User: What surface does this minibinder cover on its target, a two-component response regulator from Rhodobacterales?

Target sequence: MARILIADDDPSYHQAFYAAVEVLGHEAVGVASSDKVVPALKEQRFDILFLDVLMPGGGAISTIHAVRAVDADLPIVIITGNAAVFDSPIVSEGLRMAQARVPKTAGLDDLRRVIDDLLA

Starting binder: NLHPKFKSEEEAQGMKDRFDKAFDAQTKQLGEIAKEIEETGSEDAKELYKLLKILFDDAMIFYIDTFINN

Co-folded model of the target and the binder:
């Protein structure tokens, strides 16, 4: 069982994400903006961070670097509702510390594989 | 004067150089998408341009804070 932090501004996605990871035998906690990620990491231990790179307030690039400054080893998965952004040069450099890239359309089997690989 | 998150000046300069290249490449990509929008009016291209601009601006804020204002 892992404890997973999901940062995404969409409450419906939070509920879908909670349900998916619970089926996989894990727990999830959600925050709705990038600036809440580091405070959440300081309040609880997490095994994986899922970070939406396209939240309306921005800040994903600053946040991933701030997370790495407080936890060198926390696995980070970047997620997006528009997978075409994964090919951008800015995502490639600004978010290269991420261990995996997952579109929000990813199915349960894809999430299981990514989570299992990061926990191994 | 290194930013606190870097172990060495070489690491900091390496990251700065990679961001410099990424900004140049993204500027070219944004220009290509803008041309596609102008030629086709694609709503998917308009959305992608907007999203990549958000990421570009986010990266610029990080870059300035890290390498300029440190």
């Amino acid at each position: 069982m892992a404890r997973i932090l999901i940062a995404d501004d969409d409450p419906s996605y939070h509920q879908a994400f909670y349900a998916a990871v619970e089926v996989l035998g894990h727990e999830a906690v959600g925050v709705a903006s990038s600036d809440k990620v580091v405070p959440a990491l300081k309040e609880q231990r997490f095994d994986i961070l899922f970070l939406d790179v396209l939240m309306p307030g921005g800040g994903a690039i600053s946040t991933i670097h701030a997370v790495r400054a407080v936890d060198a080893d926390l696995p980070i998965v970047i997620i997006t509702g528009n997978a075409a952004v994964f090919d951008s040069p800015i995502v490639s450099e600004g978010l290269r510390m991420a261990q995996a890239r997952v579109p929000k359309t990813a199915g349960l089997d894809d999430l299981r594989r990514v989570i299992d690989d990061l926990l191994a | 004067n290194l930013h606190p998150k870097f172990k060495s000046e070489e690491e900091a300069q390496g990251m700065k150089d990679r961001f410099d290249k990424a900004f140049d490449a993204q500027t070219k990509q944004l220009g290509e998408i803008a041309k596609e929008i102008e030629e086709t009016g694609s709503e998917d291209a308009k959305e992608l341009y907007k999203l990549l601009k958000i990421l570009f601006d986010d990266a610029m804020i990080f870059y300035i804070d890290t390498f300029i204002n440190n």

Reply: It covers a largely nonpolar patch that includes target Val53, Leu54, Ile61, Val85, Pro89 and Ile90. The target also offers polar partners in His65, Glu93 and the backbone from Gly59 to Ile61. The 70-residue binder lays two helices across this surface. All structures and outcomes here are computed, and none has been confirmed by experiment.

User: Each trial builds on the current lead, initially the starting binder. What does Asp58 to Pro do?

Reply: Binder Asp58, in the second helix, hydrogen bonds to the backbone of target Gly59, Ala60 and Ile61. With proline, the modelled interaction gets much weaker, and no reliable bound arrangement emerges. Proline cannot make those side-chain bonds and tends to disrupt helices, so either effect could be responsible.

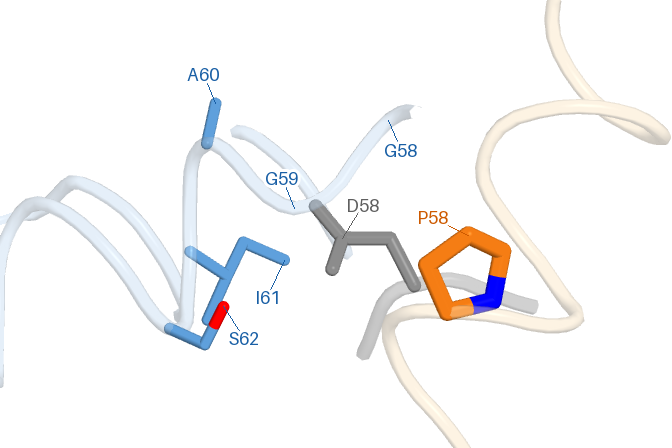
Binder Asp58 to Pro beside target Gly59, Ala60 and Ile61, with the old side chain gray, the new one orange and target residues blue. The close-ups each come from a single predicted structure, whose polar contacts are dashed; the discussion ignores those that don't recur across predictions.

User: What about Gln26 to Glu?

Reply: Gln26, in the binder's first helix, rests against target Pro89 and Ile90 and hydrogen bonds to the Ile90 backbone. The substitution is predicted to be harmless but brings no gain, so it is not kept. Glutamate retains both Ile90 contacts and trades Pro89 for a hydrogen bond to target Ser88, apparently an even exchange.

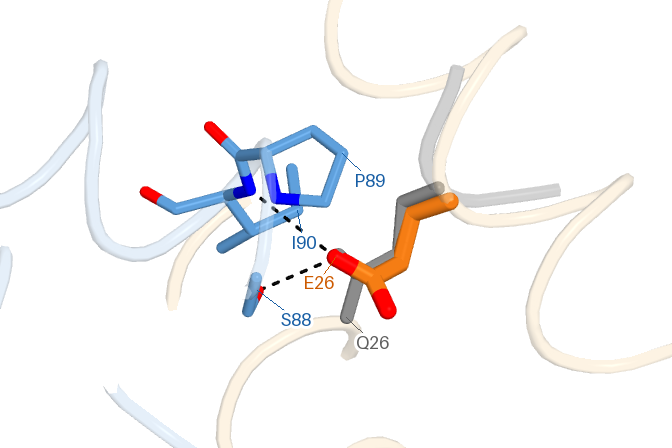
Binder Gln26 to Glu, with target Ser88, Pro89 and Ile90.

User: And Leu51 to Met?

Reply: Leu51, on the second helix, touches target Leu54, Asn82 and Val85. The modelled interaction stays about the same, and the current lead stands. Methionine reaches the same three residues, suggesting that either nonpolar side chain fills this space adequately.

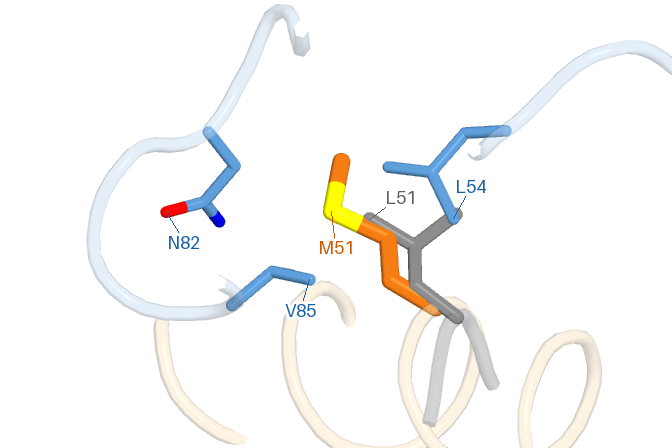
Binder Leu51 to Met, with target Leu54, Asn82 and Val85.

User: How does Phe19 to His fare?

Reply: Phe19, on the first helix, lies against target Glu93 and Gly94. Histidine is disfavored by the calculation. It keeps Glu93 but loses Gly94, while contacts elsewhere shift in both directions. Glycine leaves the target's backbone exposed, and the larger, less polar phenyl ring probably covers it better.

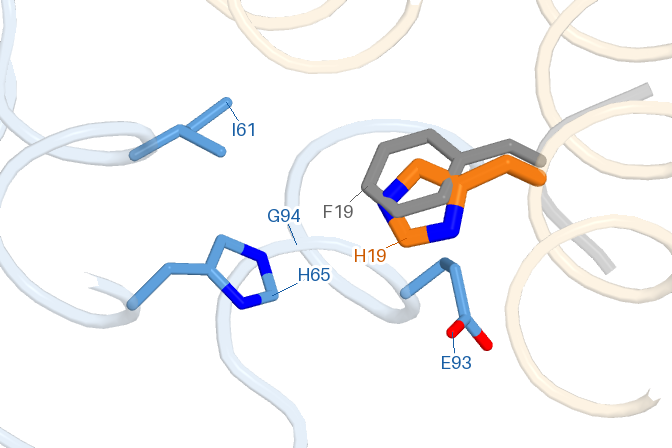
Binder Phe19 to His, with target Ile61, His65, Glu93 and Gly94.

User: What if Lys5 to Tyr comes with Leu55 to Glu?

Reply: Lys5, in a binder loop, only grazes target His65 and Ala69, while Leu55, on the second helix, sits against target Val53, Leu54 and Val85. The pair is computed to be unfavorable. Tyr5 meets target Met97, and Glu55 touches target Val53 and Val91 and hydrogen bonds to the Ala60 backbone. Placing a charge among valines may cost more than that bond returns, but the trial does not separate the two substitutions.

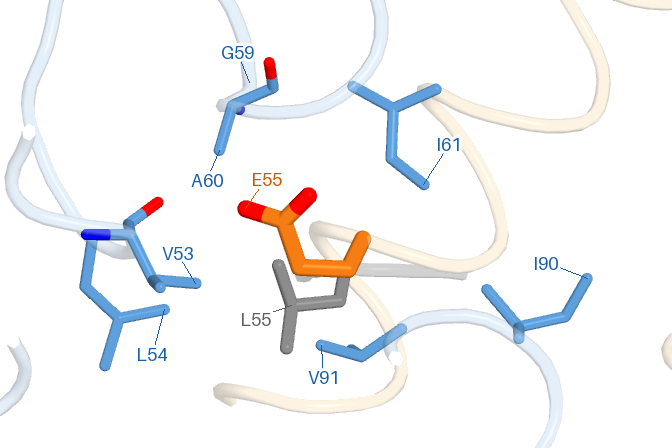
Binder Leu55 to Glu, with target Val53, Leu54, Ala60 and Val91.

User: What happens with Glu47 to Gln?

Reply: Glu47, on the second helix, scarcely reaches target Asn82. The change is computed to be neutral and is not carried forward. Glutamine is just as peripheral, so the charge here probably matters little.

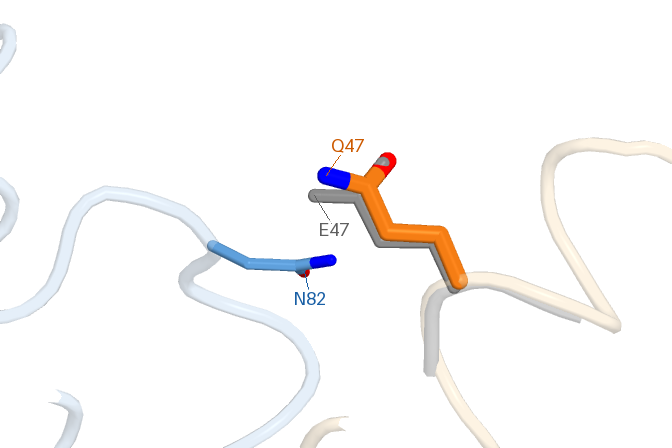
Binder Glu47 to Gln, with target Asn82.

User: And Leu55 to Val?

Reply: Binder Leu55 contacts target Val53, Leu54 and Val85. Valine is predicted to be harmless, though it does not displace the current lead. It touches target Ile90 and Val91 instead, and binder Gln26 loses target Pro89. One set of nonpolar contacts seems to stand in for another.

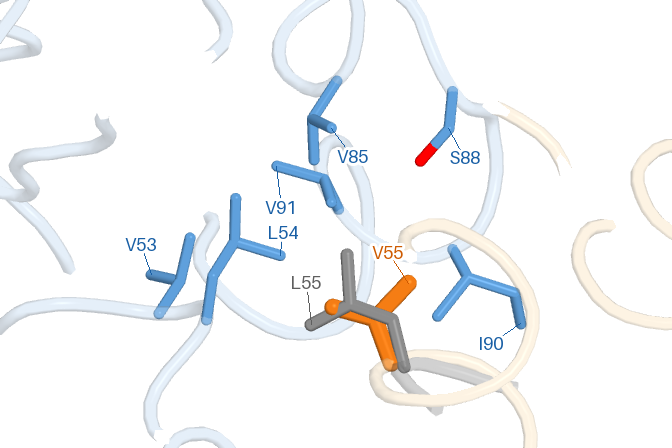
Binder Leu55 to Val, with target Val53, Leu54, Val85, Ile90 and Val91.

User: What about Leu52 to Ile together with Leu55 to His?

Reply: Both second-helix leucines touch target Val85, and Leu55 also meets target Val53 and Leu54. The modelled interaction gets stronger, making this the current lead. Ile52 rests on target Ser88, and His55 on target Val53 and Val91.

Elsewhere, binder Phe19 gains target Ile90, binder Ile54 gains target Leu54, and binder Gln29 bonds to the backbone of target Asp87. Some contact with target Pro89 goes, as does a bond to target Gly59. The benefit may come from the whole interface resettling, and neither substitution can be credited alone.

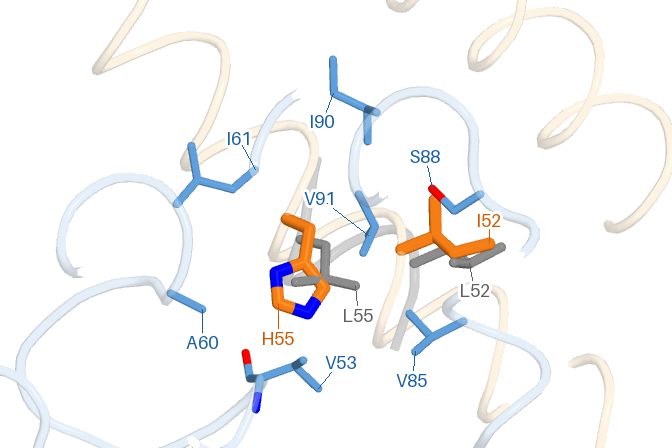
Binder Leu52 to Ile and Leu55 to His, with target Val53, Val85, Ser88 and Val91.

User: What does Phe23 to Ile do?

Reply: Phe23, on the first helix, presses against target Ile90. The substitution is predicted to be very harmful. Isoleucine hardly reaches Ile90, and binder Asp58 no longer lies against target Ile61. Being nonpolar is apparently insufficient here without the ring's reach.

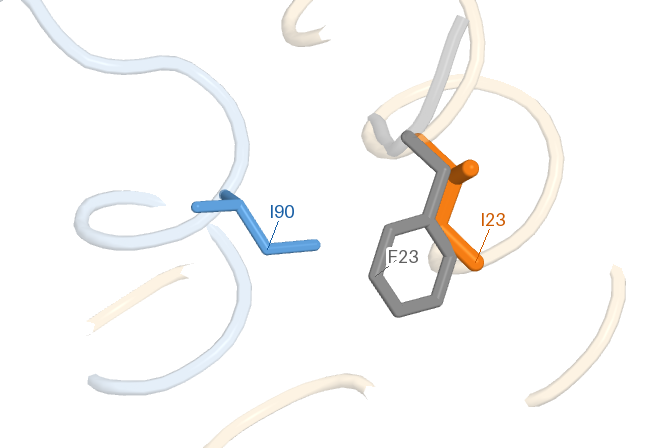
Binder Phe23 to Ile, with target Ile90.

User: And Met15 to Phe combined with Phe23 to Ile?

Reply: In the current lead, first-helix Met15 only brushes target His65, while Phe23 covers target Ile90. This combination is strongly disfavored by the calculation. The binder has no dependable placement, so new contacts cannot be read. Phe15 fails to offset a substitution already predicted to be very harmful, but its own effect is unknown.

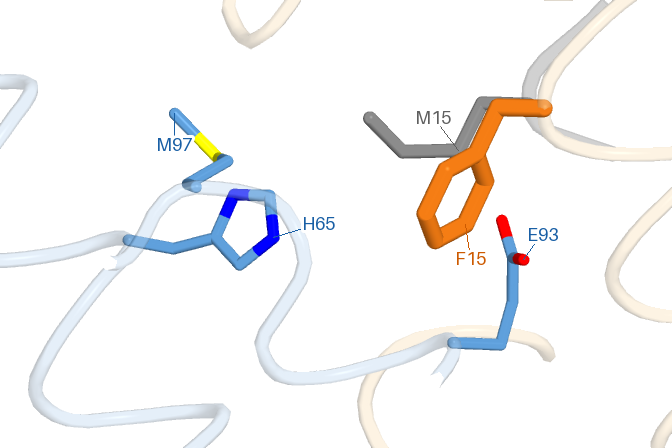
Binder Met15 to Phe, with target His65, Glu93 and Met97.

User: How about Gln26 to Thr?

Reply: Binder Gln26 now hydrogen bonds to target Ser88 and the Ile90 backbone, and also leans on Ile90. Threonine is predicted to be helpful and joins the current lead. It keeps both Ile90 contacts, while binder Gln29 moves its hydrogen bond from target Asp87 to Ser88, and binder Ala22 regains target Pro89. The shorter side chain may let its neighbors settle while preserving the backbone bond.

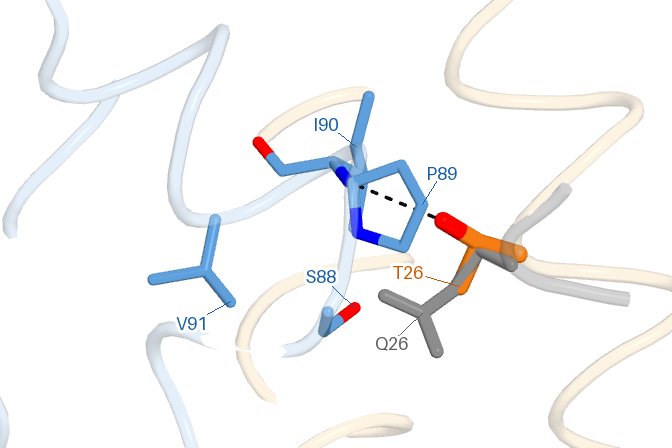
Binder Gln26 to Thr, with target Ser88, Pro89, Ile90 and Val91.

User: What comes of Arg18 to His with Gln29 to Met?

Reply: Both sit on the first helix. Arg18 forms a salt bridge with target Glu93, despite lying near target Arg96, and Gln29 hydrogen bonds to target Ser88. The modelled interaction gets far weaker. His18 touches Glu93 without the salt bridge, and Met29 lies along target Asp87, Ser88 and Pro89 without the hydrogen bond. The second helix also loses some contact with target Asn82 and Leu54. The missing polar bonds are a plausible cause, though their shares are unresolved.

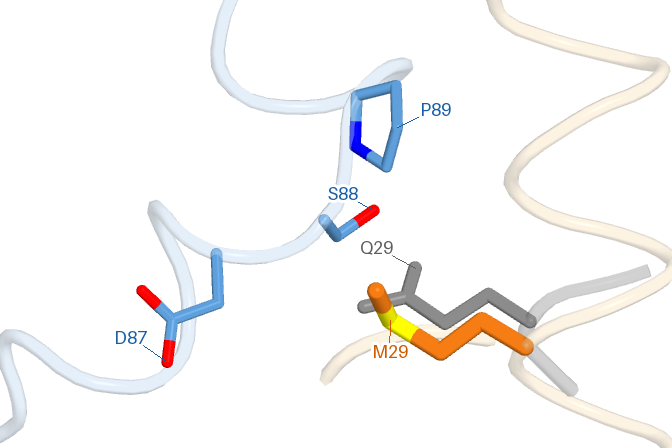
Binder Gln29 to Met, with target Asp87, Ser88 and Pro89.

User: And Phe19 to Met?

Reply: Binder Phe19 now spans target Ile90, Glu93 and Gly94. Methionine is computed to be highly unfavorable. It merely skims Ile90 and Glu93, and binder Ala59 loses target Ile61. Together with the histidine trial, this suggests a need for a broad, flat, nonpolar side chain.

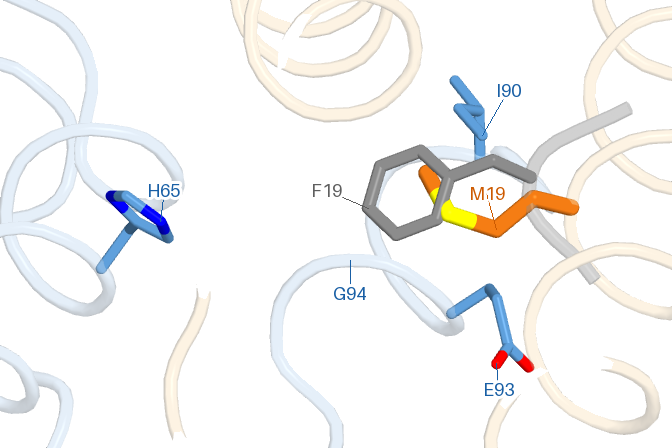
Binder Phe19 to Met, with target Ile90, Glu93 and Gly94.

User: What about His55 to Trp plus Phe62 to Gln?

Reply: On the second helix, His55 touches target Val53 and Val91, and Phe62 meets target His65. The calculation heavily disfavors the pair and gives no trustworthy bound structure. Tryptophan may be too bulky, or glutamine may give up useful ring contact, but neither explanation is isolated.

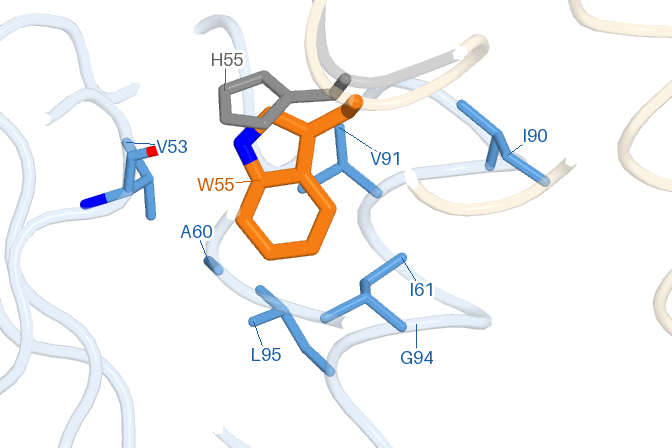
Binder His55 to Trp, with target Val53, Ile61, Ile90 and Val91.

User: How does Ala22 to Val fare?

Reply: Ala22, on the first helix, nestles against target Pro89, Ile90 and Glu93. Valine makes the modelled interaction much weaker. It touches the same residues, but binder Phe56 loses target Ile90, and binder Asp58 and Ala59 stop resting on target Ile61. The extra bulk may wedge the second helix away from the target.

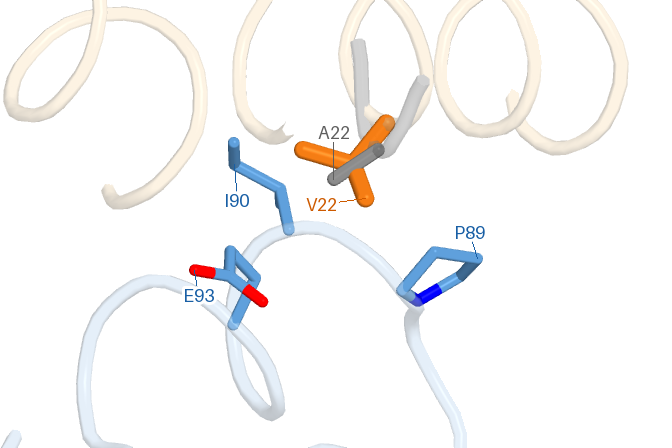
Binder Ala22 to Val, with target Pro89, Ile90 and Glu93.

User: And Phe23 to Leu with Ala59 to Ile?

Reply: Binder Phe23 contacts target Ile90, while Ala59, on the second helix, meets target Ile61 and Ile90. Together the substitutions are predicted to be very harmful, leaving no credible placement on the target. Losing the ring could matter, as it seemed to with isoleucine at position 23, and crowding at position 59 might contribute.

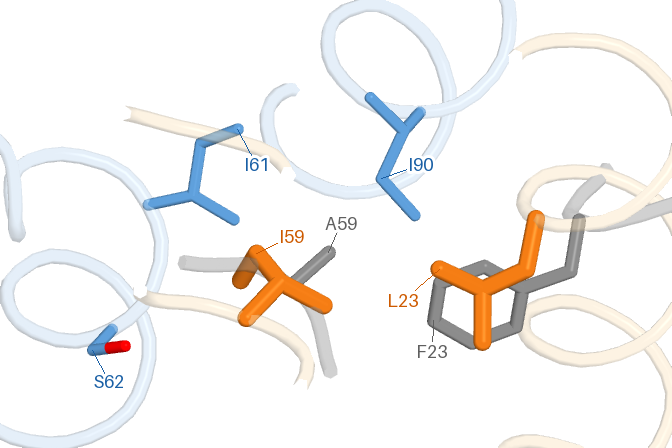
Binder Phe23 to Leu and Ala59 to Ile, with target Ile61, Ser62 and Ile90.

User: What does Lys5 to Leu do?

Reply: In the current lead, this loop lysine makes no consistent contact with the target. Leucine is favored by the calculation and is kept. It settles against target His65, Arg68 and Ala69, probably extending nonpolar contact at the edge of the interface. The earlier tyrosine came with another substitution, so it offers no clean comparison.

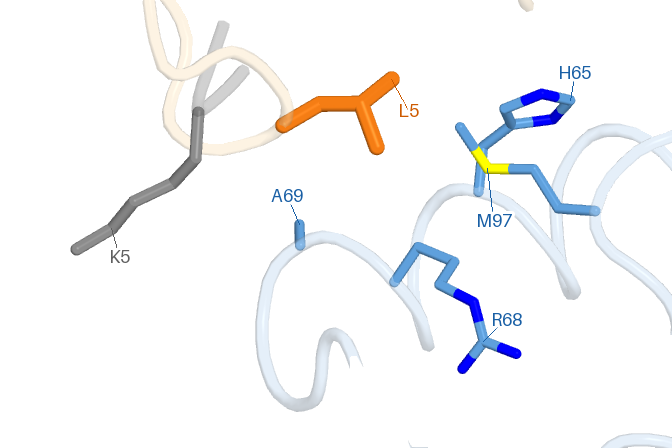
Binder Lys5 to Leu, with target His65, Arg68, Ala69 and Met97.

User: Which design ranks best overall?

Reply: The best carries Lys5 to Leu, Gln26 to Thr, Leu52 to Ile and Leu55 to His, and its modelled interaction is much stronger than the starting binder's.

Its sequence: NLHPLFKSEEEAQGMKDRFDKAFDATTKQLGEIAKEIEETGSEDAKELYKLIKIHFDDAMIFYIDTFINN

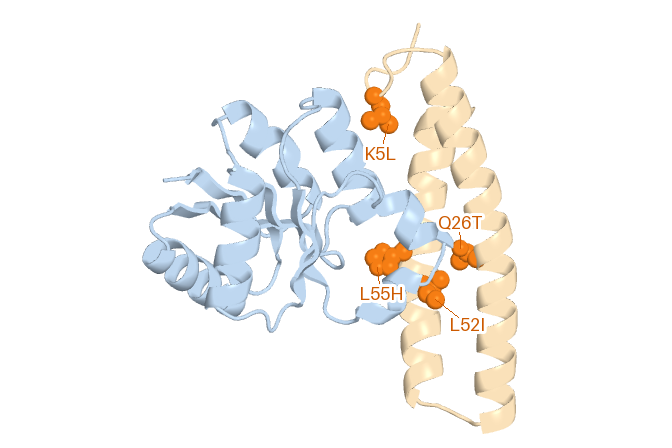
The whole final complex, with the target pale blue, the binder pale orange and side chains that differ from the start as orange spheres.

User: What does this target want from a binder?

Reply: The predictions favor a close nonpolar fit around target Ile90, with phenylalanine at binder positions 19 and 23 and a small alanine at 22. Leucine at binder position 5 extends the interface toward target Arg68 and Ala69. Binder Ile52 and His55 are favored as a pair, while positions 47 and 51 tolerate the conservative changes tried.

The favored polar contacts are binder Asp58 with the target backbone around Ala60 and Ile61, and binder Thr26 with the backbone of target Ile90. Binder Arg18 and Gln29, which bond to target Glu93 and Ser88 respectively, also look worth keeping, although they are only changed together.

The predictions argue against proline at binder position 58, smaller side chains at 19 or 23, and added bulk at 22. Glutamate or tryptophan at 55, isoleucine at 59 and glutamine at 62 are less certain hazards, since each appears only in a disfavored pair.